Scientist: The target is aldose 1-epimerase from Hyphomicrobiales, and the binder is a 78-residue minibinder.
Target sequence: MSGQPLPFGIGFHPWFPRNAGTRLQFRATEVWLEDREHLPTGRRKLCEVPDWNFDQGRVLPDQWINNAFGGWAGEAVIMQGEGAVSVRISASDNLAYALIYSPDAKADFFCFEPVSHPVDAHNLVGRPGLKILEDGQELTGSMSLEWEETNGTR
Starting binder: MRLALRRDGTRSTLPIFLRLRRRRAADGRPLVARIRVSLAADGVVDVEPRAPFPRARFTLSVDPDGTVRLDIELDADD

Folding the sequences together gives this model.
């Protein structure tokens, strides 16, 4: 079976500092929800679930969150208070999903993960975001981190 | 394999490029390559390749323009 076409995904798993003042801003169109047993319950349009919206920037939830956001616009801003560096994230067009992991308010980190595909994409109809690669074919992606400076110092 | 980069006062952008090249794969499961990036509070960035492939070859480099490149070649028997 060596060499047969297979589906592949790519992405980044960046970890960022979290504190009480940490805010996250990004735009997306949908969120992939799970039940209390971590089984998929489906996609929801973000306009229907405003508690999951980060369009205007907000503090990270105190509760556990580990969810994929689809239709991600490819940019995000992490605004930090004192003691941590604020960052703008941008990603190549094929990274149309962002996975957000934040265990709780006591954690000193969270993840904002640009990826090509939703969680469990292999088992979904159409294998969204996965690319079939034959022997020798490539899949590329990029992410940039841009540090934000205080305007008063420049 | 890890690369630690320190942000300094003259650099405000860090581009990171990931290339995954298929050679062969052992099964039909989706094969996902990720690069772990950790940004510390002081701006130090650690980059660590992550691939759930038992036989992958990783090449991590930094271009003259500061771009971090991770090349992953699957089924690196050759």
């Amino acid at each position: 079976m060596s060499g047969q076409p297979l589906p592949f995904g790519i992405g980044f798993h960046p970890w960022f500092p979290r504190n009480a003042g940490t805010r996250l801003q990004f735009r997306a169109t949908e969120v992939w929800l799970e039940d209390r047993e971590h089984l998929p319950t489906g996609r929801r349009k973000l306009c229907e679930v405003p508690d999951w919206n980060f369009d205007q920037g907000r503090v990270l939830p105190d509760q556990w969150i580990n969810n994929a956001f689809g239709g991600w616009a490819g940019e995000a801003v992490i605004m930090q208070g004192e003691g941590a560096v604020s960052v703008r994230i941008s990603a190549s067009d094929n990274l149309a999903y962002a996975l957000i992991y934040s265990p709780d308010a006591k954690a000193d980190f969270f993840c904002f993960e640009p990826v090509s595909h939703p969680v469990d994409a292999h088992n979904l109809v159409g294998r969204p975001g996965l690319k079939i690669l034959e022997d020798g074919q490539e899949l590329t992606g990029s992410m940039s981190l841009e540090w934000e400076e205080t305007n008063g110092t420049r | 394999m890890r690369l630690a980069l320190r942000r300094d006062g003259t650099r405000s952008t860090l581009p990171i490029f990931l290339r995954l090249r298929r050679r062969r794969a052992a099964d039909g499961r989706p094969l996902v390559a990720r690069i772990r990036v950790s940004l510390a509070a002081d701006g130090v960035v650690d980059v660590e390749p992550r691939a759930p492939f038992p036989r992958a070859r990783f090449t991590l480099s930094v271009d003259p323009d500061g771009t971090v490149r991770l090349d992953i070649e699957l089924d690196a028997d050759d």

Colleague: Everything we say here about binding, the structures and the outcomes alike, comes from computational prediction, not measurement.

Scientist: The starting design is the first incumbent. If we swap in the G28T, A33F, V37I, A40L variant, does the binder hold onto the target any differently?

Colleague: Not really; the predicted hold is about the same, so the incumbent stays. Ala33, on strand 3, pairs backbone to backbone with the target's Gly9 and Gly11, and Phe33 only comes near them. Ile37, on the same strand, still lies against the target's Pro14 and Met143 and keeps its backbone bond to Trp15, but loses the one to His13. Positions 28 and 40 graze the target's Leu6 and Pro17 before and after. Val and Ile are both greasy and similar in size, which probably limits what V37I can change.

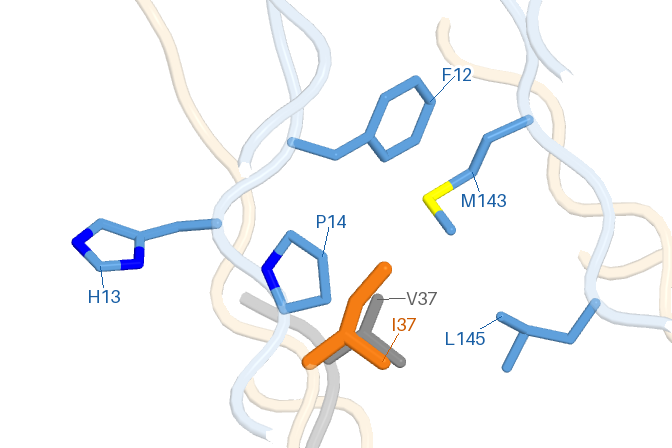
V37I, with the old side chain in gray, the new one in orange and the target's Phe12, His13, Pro14, Met143 and Leu145 in blue. Each close-up shows one of several predicted models, with close polar atoms joined by dashes; only those that persist from model to model count as bonds in the text.

Scientist: Next, R7Y in a loop and I35M on strand 3. Does the binder bind the target better with both?

Colleague: No, it is predicted to bind worse, and the incumbent stays. In the incumbent, Arg7 forms a salt bridge with the target's Glu149, while Ile35 presses on the target's Phe12 and shares backbone bonds with Gly11 and His13. The mutant has no reliable predicted placement, so its new contacts can't be read. Tyr has no positive charge to offer Glu149, which may be part of the cost, but the two substitutions can't be separated.

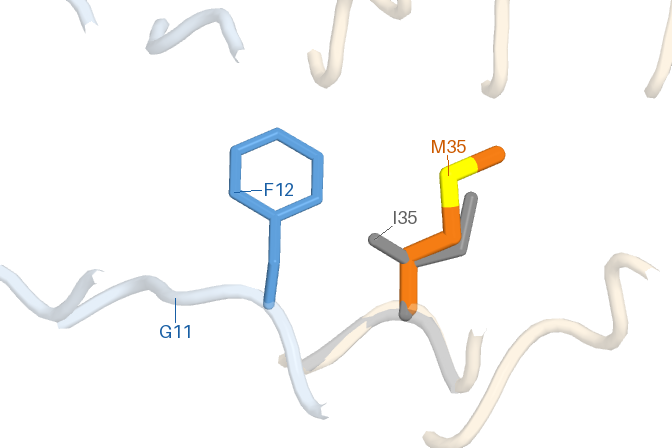
I35M, drawn with the target's Gly11 and Phe12.

Scientist: Predict the outcome of F17K, L18P, L20V and R36I on complex formation with the target. The first three are on strand 2, the last on strand 3.

Colleague: Complex formation is predicted to be about as favourable as before, so the incumbent stays. Yet the binder sits differently, and none of the four new residues keeps a steady contact. Before, Phe17 lies against the target's Thr140, Leu18 against Ile10 and Phe12, Leu20 against Phe8 and Ile10, and Arg36 against Trp15. Leu18 and Leu20 also bond through their backbones to Gly141 and Leu139. The contacts don't explain how the mutant stays level after losing all this.

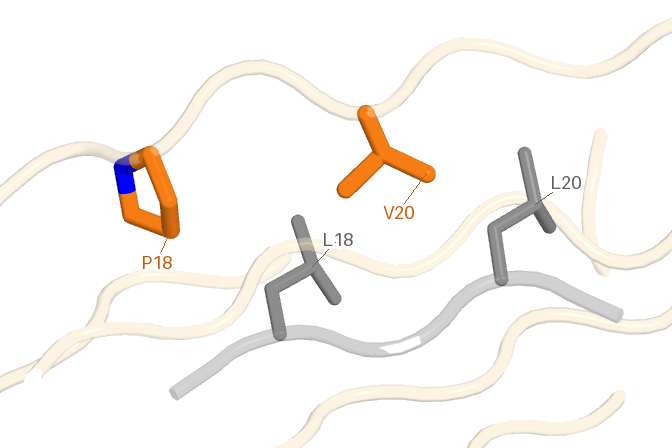
L20V and L18P, with the old binder laid onto the new pose and no target residue close enough to be drawn.

Scientist: If we swap in the F17Y, L18V, D27R, S38R variant, does the binder hold onto the target any differently?

Colleague: Yes, it is predicted to hold on better, and all four substitutions carry forward in a new incumbent. On strand 2, Tyr17 gives up Thr140 and sits near the target's Gly141 and Ser142, while Val18 keeps everything Leu18 had: Ile10, Phe12 and the backbone bond to Gly141. Arg27, in a loop, is as clear of the target as Asp27 was. On strand 3, Ser38 only brushes the target's Trp15, whereas Arg38 lies against it. That longer side chain may help, though nothing here isolates it.

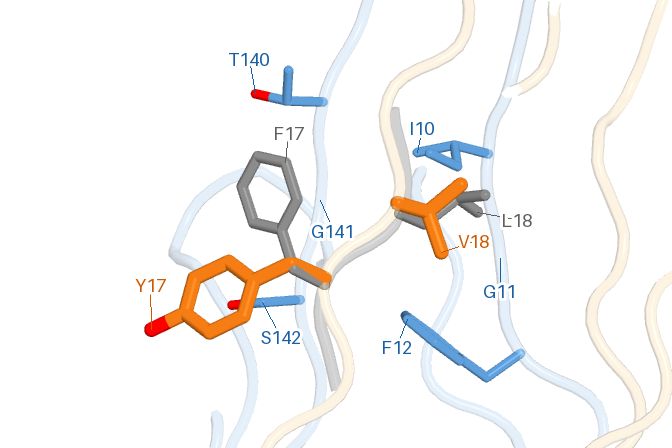
L18V and F17Y, with the target's Ile10, Gly11, Phe12, Thr140, Gly141 and Ser142.

Scientist: On that new incumbent, does the binder bind the target better with R7I, A26R and V32I?

Colleague: No, it is predicted to bind far worse, and the incumbent stays. Arg7 lies against the target's Trp147 and forms a salt bridge with Glu149; Ile7 keeps only the Trp147 contact. Arg26, in a loop, moves from near the target's Leu6 to near Ser2. Ile32, on strand 3, still presses on Gly9 and His117, just as Val32 does. The lost charge pairing with Glu149 is a plausible contributor, but three substitutions came together.

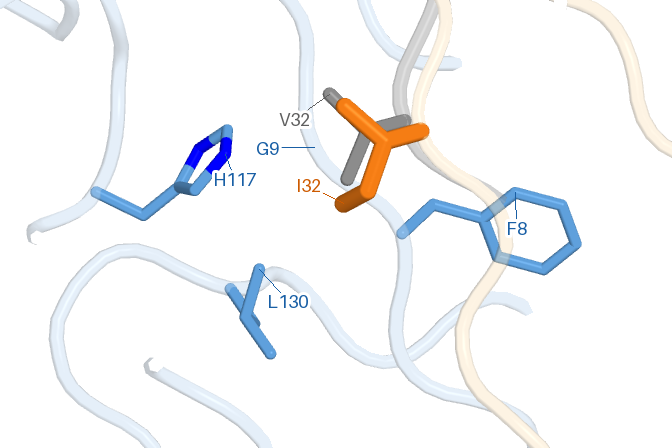
V32I beside the target's Phe8, Gly9, His117 and Leu130.

Scientist: Predict the outcome of R23Q, R34H and A41P on complex formation with the target.

Colleague: Predicted to leave complex formation about unchanged; the incumbent stays. Arg23, in a loop, sits near the target's Asp135, and Gln23 has no steady contact. On strand 3, Arg34 lies against the target's His13, while His34 only comes near Gly11. Pro41, in a loop, keeps Ala84 and the backbone bond to Val85, and adds Pro17. Elsewhere the binder's Arg22 gains a salt bridge with Asp135, and this new charge pairing may offset the losses.

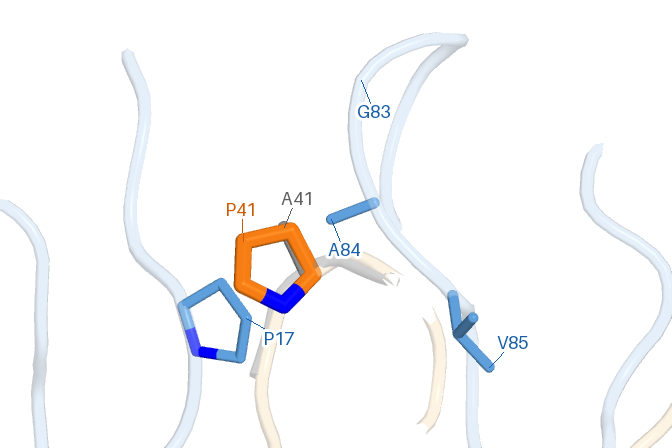
A41P, with the target's Pro17, Gly83, Ala84 and Val85.

Scientist: Now V44T on strand 4 and V68P on strand 6. If we swap in that variant, does the binder hold onto the target any differently?

Colleague: Yes, it is predicted to hold on better, and both substitutions carry forward. Neither position touches the target before or after, so any benefit is presumably indirect. What changes is elsewhere: the binder's Arg11 gains a salt bridge with the target's Glu146 and lies against Glu148, and Leu14 presses on Trp147. In exchange, Val45 loses Leu145 and Leu74 loses Phe8. The contacts don't show how positions 44 or 68 would cause this.

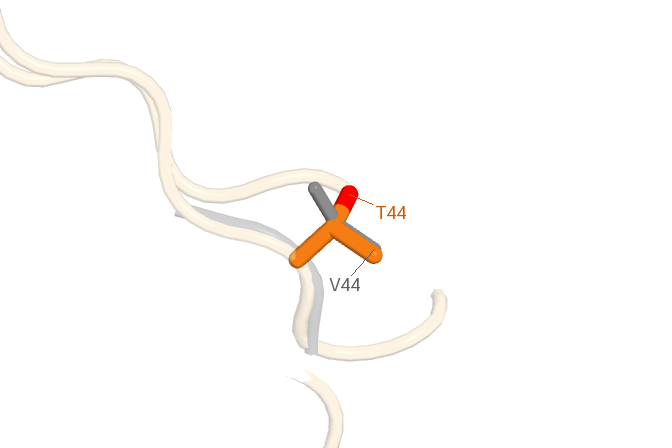
V44T, with no target residue close enough to be drawn.

Scientist: Does the binder bind the target better with G9E, R23N and R36Y?

Colleague: No, about the same by prediction, so the incumbent stays. Tyr36, on strand 3, lies against the target's Trp15, where Arg36 only skims Trp15 and His13. In the loops, Glu9 stays near the target's Glu149, as Gly9 was, and Asn23 stays near Asp135, as Arg23 was. Two negative charges, Glu9 and Glu149, now sit near each other, which could cancel some of what the aromatic contact at Trp15 brings.

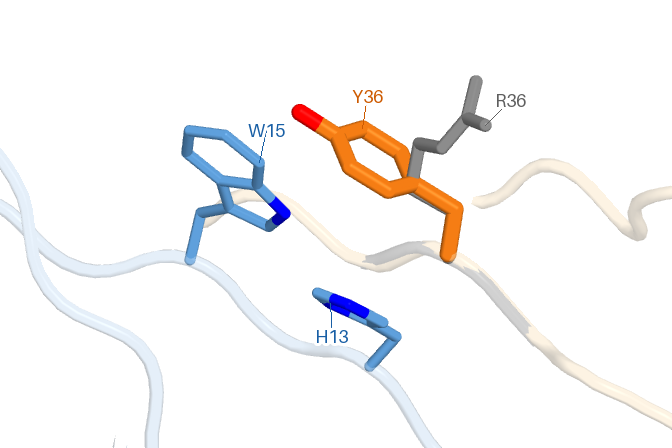
R36Y, with the target's His13 and Trp15.

Scientist: Predict the outcome of P15E, R36N and F58Y on complex formation with the target.

Colleague: Complex formation is predicted to be favoured, and all three substitutions join the incumbent. The direct contacts hardly move. Glu15, on strand 2, is near the target's Met143 and Ser144, as Pro15 was. Asn36 is near His13 and Trp15, as Arg36 was. Residue 58, on strand 5, stays clear of the target. Elsewhere the binder's Arg24 now lies against Asp135, while Ala41 loses Ala84. These contacts don't explain the gain.

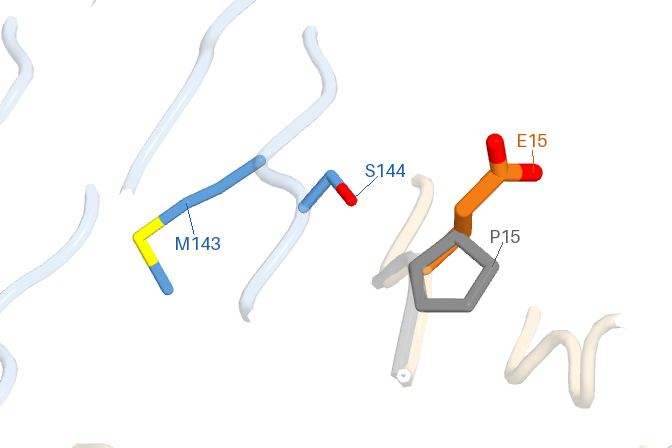
P15E, with the target's Met143 and Ser144.

Scientist: If we swap in the I16V, R34A, L39A variant, does the binder hold onto the target any differently?

Colleague: Yes, it is predicted to lose hold, and the incumbent stays. Val16, on strand 2, keeps Ile16's contact with the target's Phe12 and its backbone bond to Met143. The losses are on strand 3. Arg34 has a hydrogen bond to His13 and a salt bridge with Glu113; Ala34 has neither. Leu39 presses on Val87 and Trp147; Ala39 gives those up for Phe16 and a backbone bond to Trp15. Cutting back a charged side chain and a greasy one probably costs more than the Val16 change.

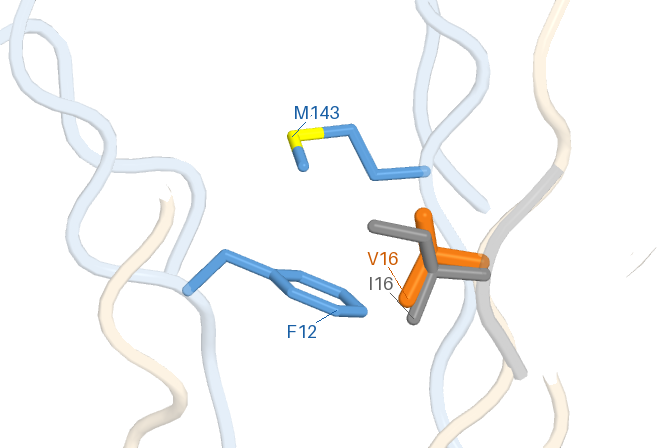
I16V, with the target's Phe12 and Met143.

Scientist: Does the binder bind the target better with A33M, I35Y and L39R, all on strand 3?

Colleague: No, it is predicted to bind far worse; the incumbent stays. The backbone pairing moves along the target: residue 33 goes from Gly9 and Gly11 to Gly11 and His13, and residue 35 from Gly11 and His13 to His13 and Trp15. Tyr35 also loses Ile35's contact with Phe12, and Arg39 reaches nothing steadily where Leu39 had Val87 and Trp147. A charged Arg is likely a poor replacement for Leu beside those greasy residues, though the three effects are entangled.

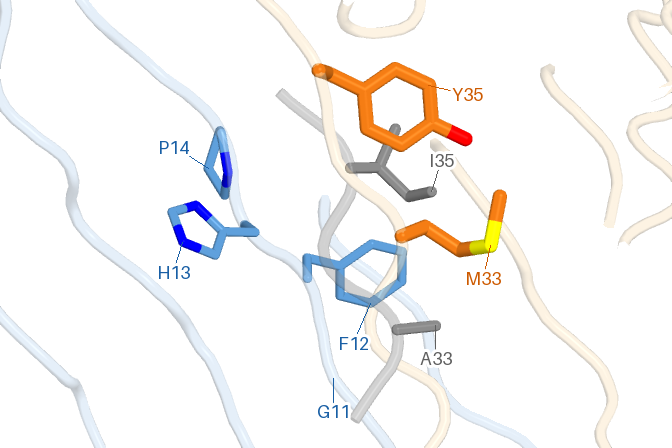
I35Y and A33M, with the old binder laid onto the new pose and the target's Gly11, Phe12, His13 and Pro14.

Scientist: Predict the outcome of E15Q, Y17F, V18L and P52D on complex formation with the target.

Colleague: Predicted to leave complex formation about unaffected; the incumbent stays. On strand 2, Gln15 remains near the target's Met143 and Ser144, Phe17 lies against Ser142 as Tyr17 does, and Leu18 matches Val18 at Ile10, Phe12 and the backbone of Gly141. Asp52, in a loop, touches nothing, like Pro52. The three strand swaps are close in size and keep their contacts, which fits the level result.

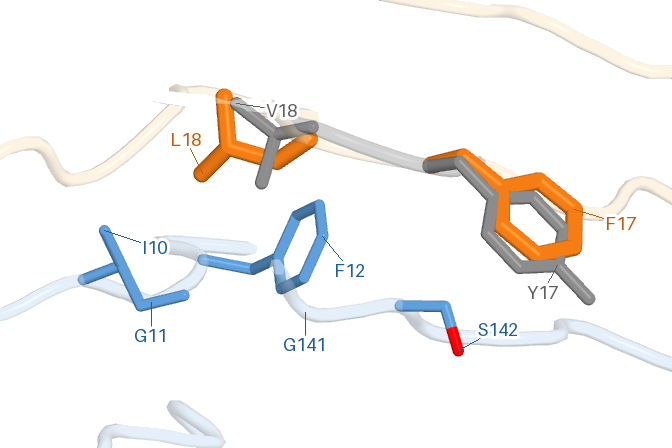
V18L and Y17F, with the target's Ile10, Gly11, Phe12, Gly141 and Ser142.

Scientist: Staying on strand 2, if we swap in the L14E, E15D, R22H variant, does the binder hold onto the target any differently?

Colleague: Yes, it is predicted to lose hold by a wide margin, and the incumbent stays. The mutant can't be placed reliably, so only the old contacts are informative. Leu14 presses on the target's Trp147 and bonds through its backbone to Leu145. Arg22's side chain bonds to the backbone of Gln4 and Leu133 and lies against Leu6, Phe8, Leu133, Glu134 and Asp135; its own backbone pairs with Gly136 and Gln137. A charged Glu14 probably suits Trp147 badly, but R22H may matter as much.

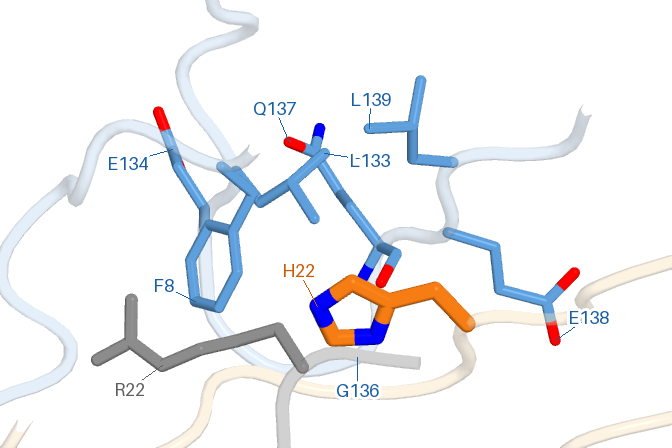
R22H, with the variant laid onto the earlier design's pose and the target's Phe8, Leu133, Glu134, Gly136, Gln137, Glu138 and Leu139.

Scientist: Does the binder bind the target better with I16L, R19N and A33D?

Colleague: No, it is predicted to bind far worse, so the incumbent stays. On strand 2, Leu16 keeps Phe12 and the backbone bond to Met143, and also presses on Met143's side. Asn19 still lies against Glu138 and swaps its packing on Thr140 for a hydrogen bond. On strand 3, Asp33 loses both backbone bonds, to Gly9 and Gly11. Phe33 lost those too in a mutant that stayed level, so Asp33's charge is a likelier culprit than the lost bonds alone.

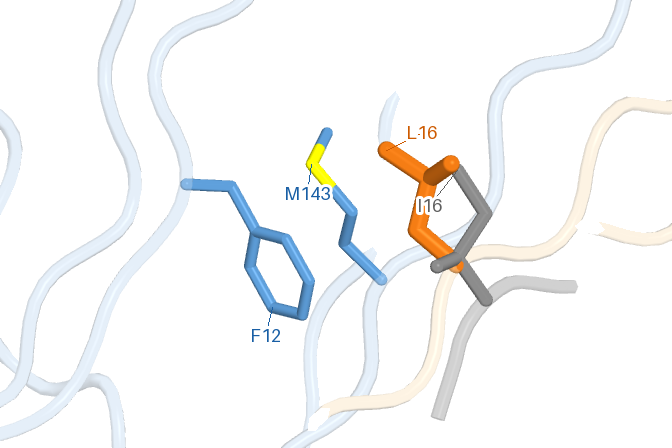
I16L, with the target's Phe12 and Met143.

Scientist: Predict the outcome of R11Y, V18W and L31T on complex formation with the target.

Colleague: Complex formation is predicted to be strongly disfavoured; the incumbent stays. Arg11, on strand 2, forms salt bridges with the target's Glu146 and Glu148, and Tyr11 has no steady contact. Trp18 keeps Val18's contacts and adds Gly11 and Gly141, while Thr31, on strand 3, still reaches Phe8 and the backbone of Gly9. The whole pose shifts, and Arg22 loses Leu6 and its bond to Gln4's backbone. Losing Arg11's charge opposite two acids is a plausible part of the cost.

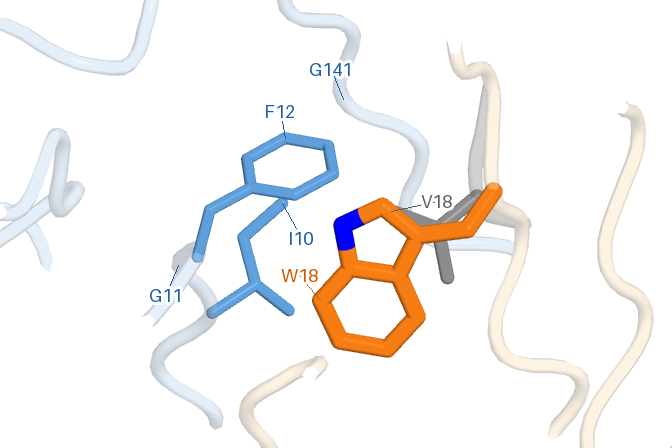
V18W, with the target's Ile10, Gly11, Phe12 and Gly141.

Scientist: If we swap in the R11A, R22M, V37L, A76V variant, does the binder hold onto the target any differently?

Colleague: Yes, it is predicted to lose hold, and the incumbent stays. Ala11 drops both salt bridges and has only a backbone bond to the target's Glu149. Met22 keeps its backbone pairing, Phe8, Leu133 and Glu134, but loses Leu6, Asp135 and the side-chain bonds to the backbone of Gln4 and Leu133. Leu37 keeps Val37's contacts and adds Phe12; Val76, on strand 6, loses Phe8. Neither Ala nor Met can replace Arg's charge, a likely factor.

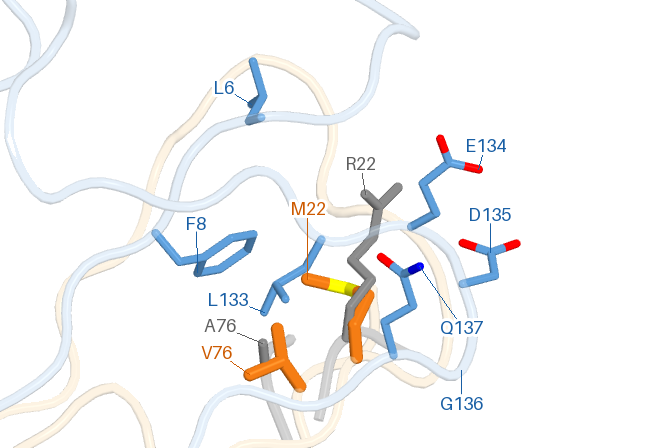
R22M and A76V, with the target's Leu6, Phe8, Leu133, Glu134, Asp135, Gly136 and Gln137.

Scientist: Does the binder bind the target better with P30Y, in a loop, and I35Y?

Colleague: No, it is predicted to bind far worse, and the incumbent stays. Tyr30 gains a hydrogen bond to the target's His117 and lies against His122 and Leu130, but leaves Pro7. Tyr35 keeps the backbone bonds to Gly11 and His13, yet loses Ile35's contact with Phe12. The larger, more polar Tyr is probably a poor fit there, although P30Y could share the blame.

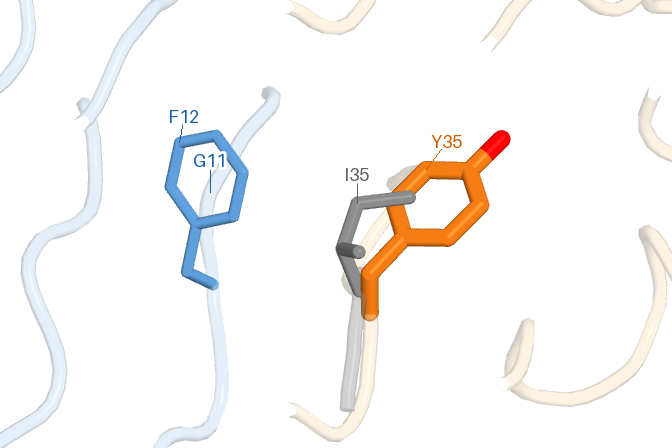
I35Y, with the target's Gly11 and Phe12.

Scientist: Which design is the overall best, then?

Colleague: The incumbent that took on P15E, R36N and F58Y. It also carries F17Y, L18V, D27R, S38R, V44T and V68P, and is predicted to bind far better than the starting design.
Final binder: MRLALRRDGTRSTLEIYVRLRRRRAARGRPLVARINVRLAADGTVDVEPRAPFPRARYTLSVDPDGTPRLDIELDADD

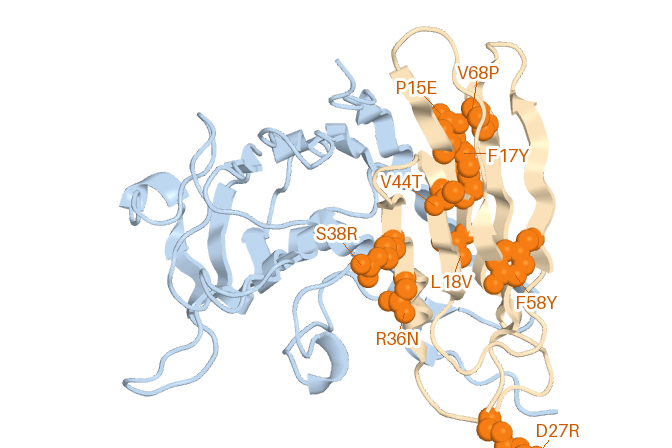
The whole final complex, with the target pale blue, the binder pale orange and the side chains that differ from the start as orange spheres.

Scientist: What does this target want from a binder?

Colleague: The predictions favor two binder strands that pair with the target's backbone: strand 2 along residues 136 to 147, strand 3 along 9 to 15. Between them they need greasy side chains: Leu14 and Leu39 at Trp147, and Ile16, Val18 and Ile35 at Phe12. Position 18 accepts Val or Leu. Position 35 looks strict, since every mutant with Met or Tyr there is predicted to do worse, always with other changes alongside.

Arg suits the acidic and polar rim: Arg11 at Glu146 and Glu148, Arg22 around Leu133 to Asp135, and Arg34 at Glu113. Every mutant that replaces Arg11 or Arg22 is predicted to lose ground; at 34, His is tolerated in one mutant, while Ala appears in a losing one. Positions 15, 17 and 36 are more forgiving, with Glu or Gln, Tyr or Phe, and Asn or Tyr all found in mutants that hold level or improve.

What to avoid, as far as the predictions go, is charge at 14, 33 or 39, and Tyr at 35. Keep 33 small: Phe is tolerated once, but Met and Asp both appear in mutants that fall far behind. Since every mutant combines substitutions, these are leanings, not isolated effects, and two of the gains come with little or no change in direct contact at the substituted positions.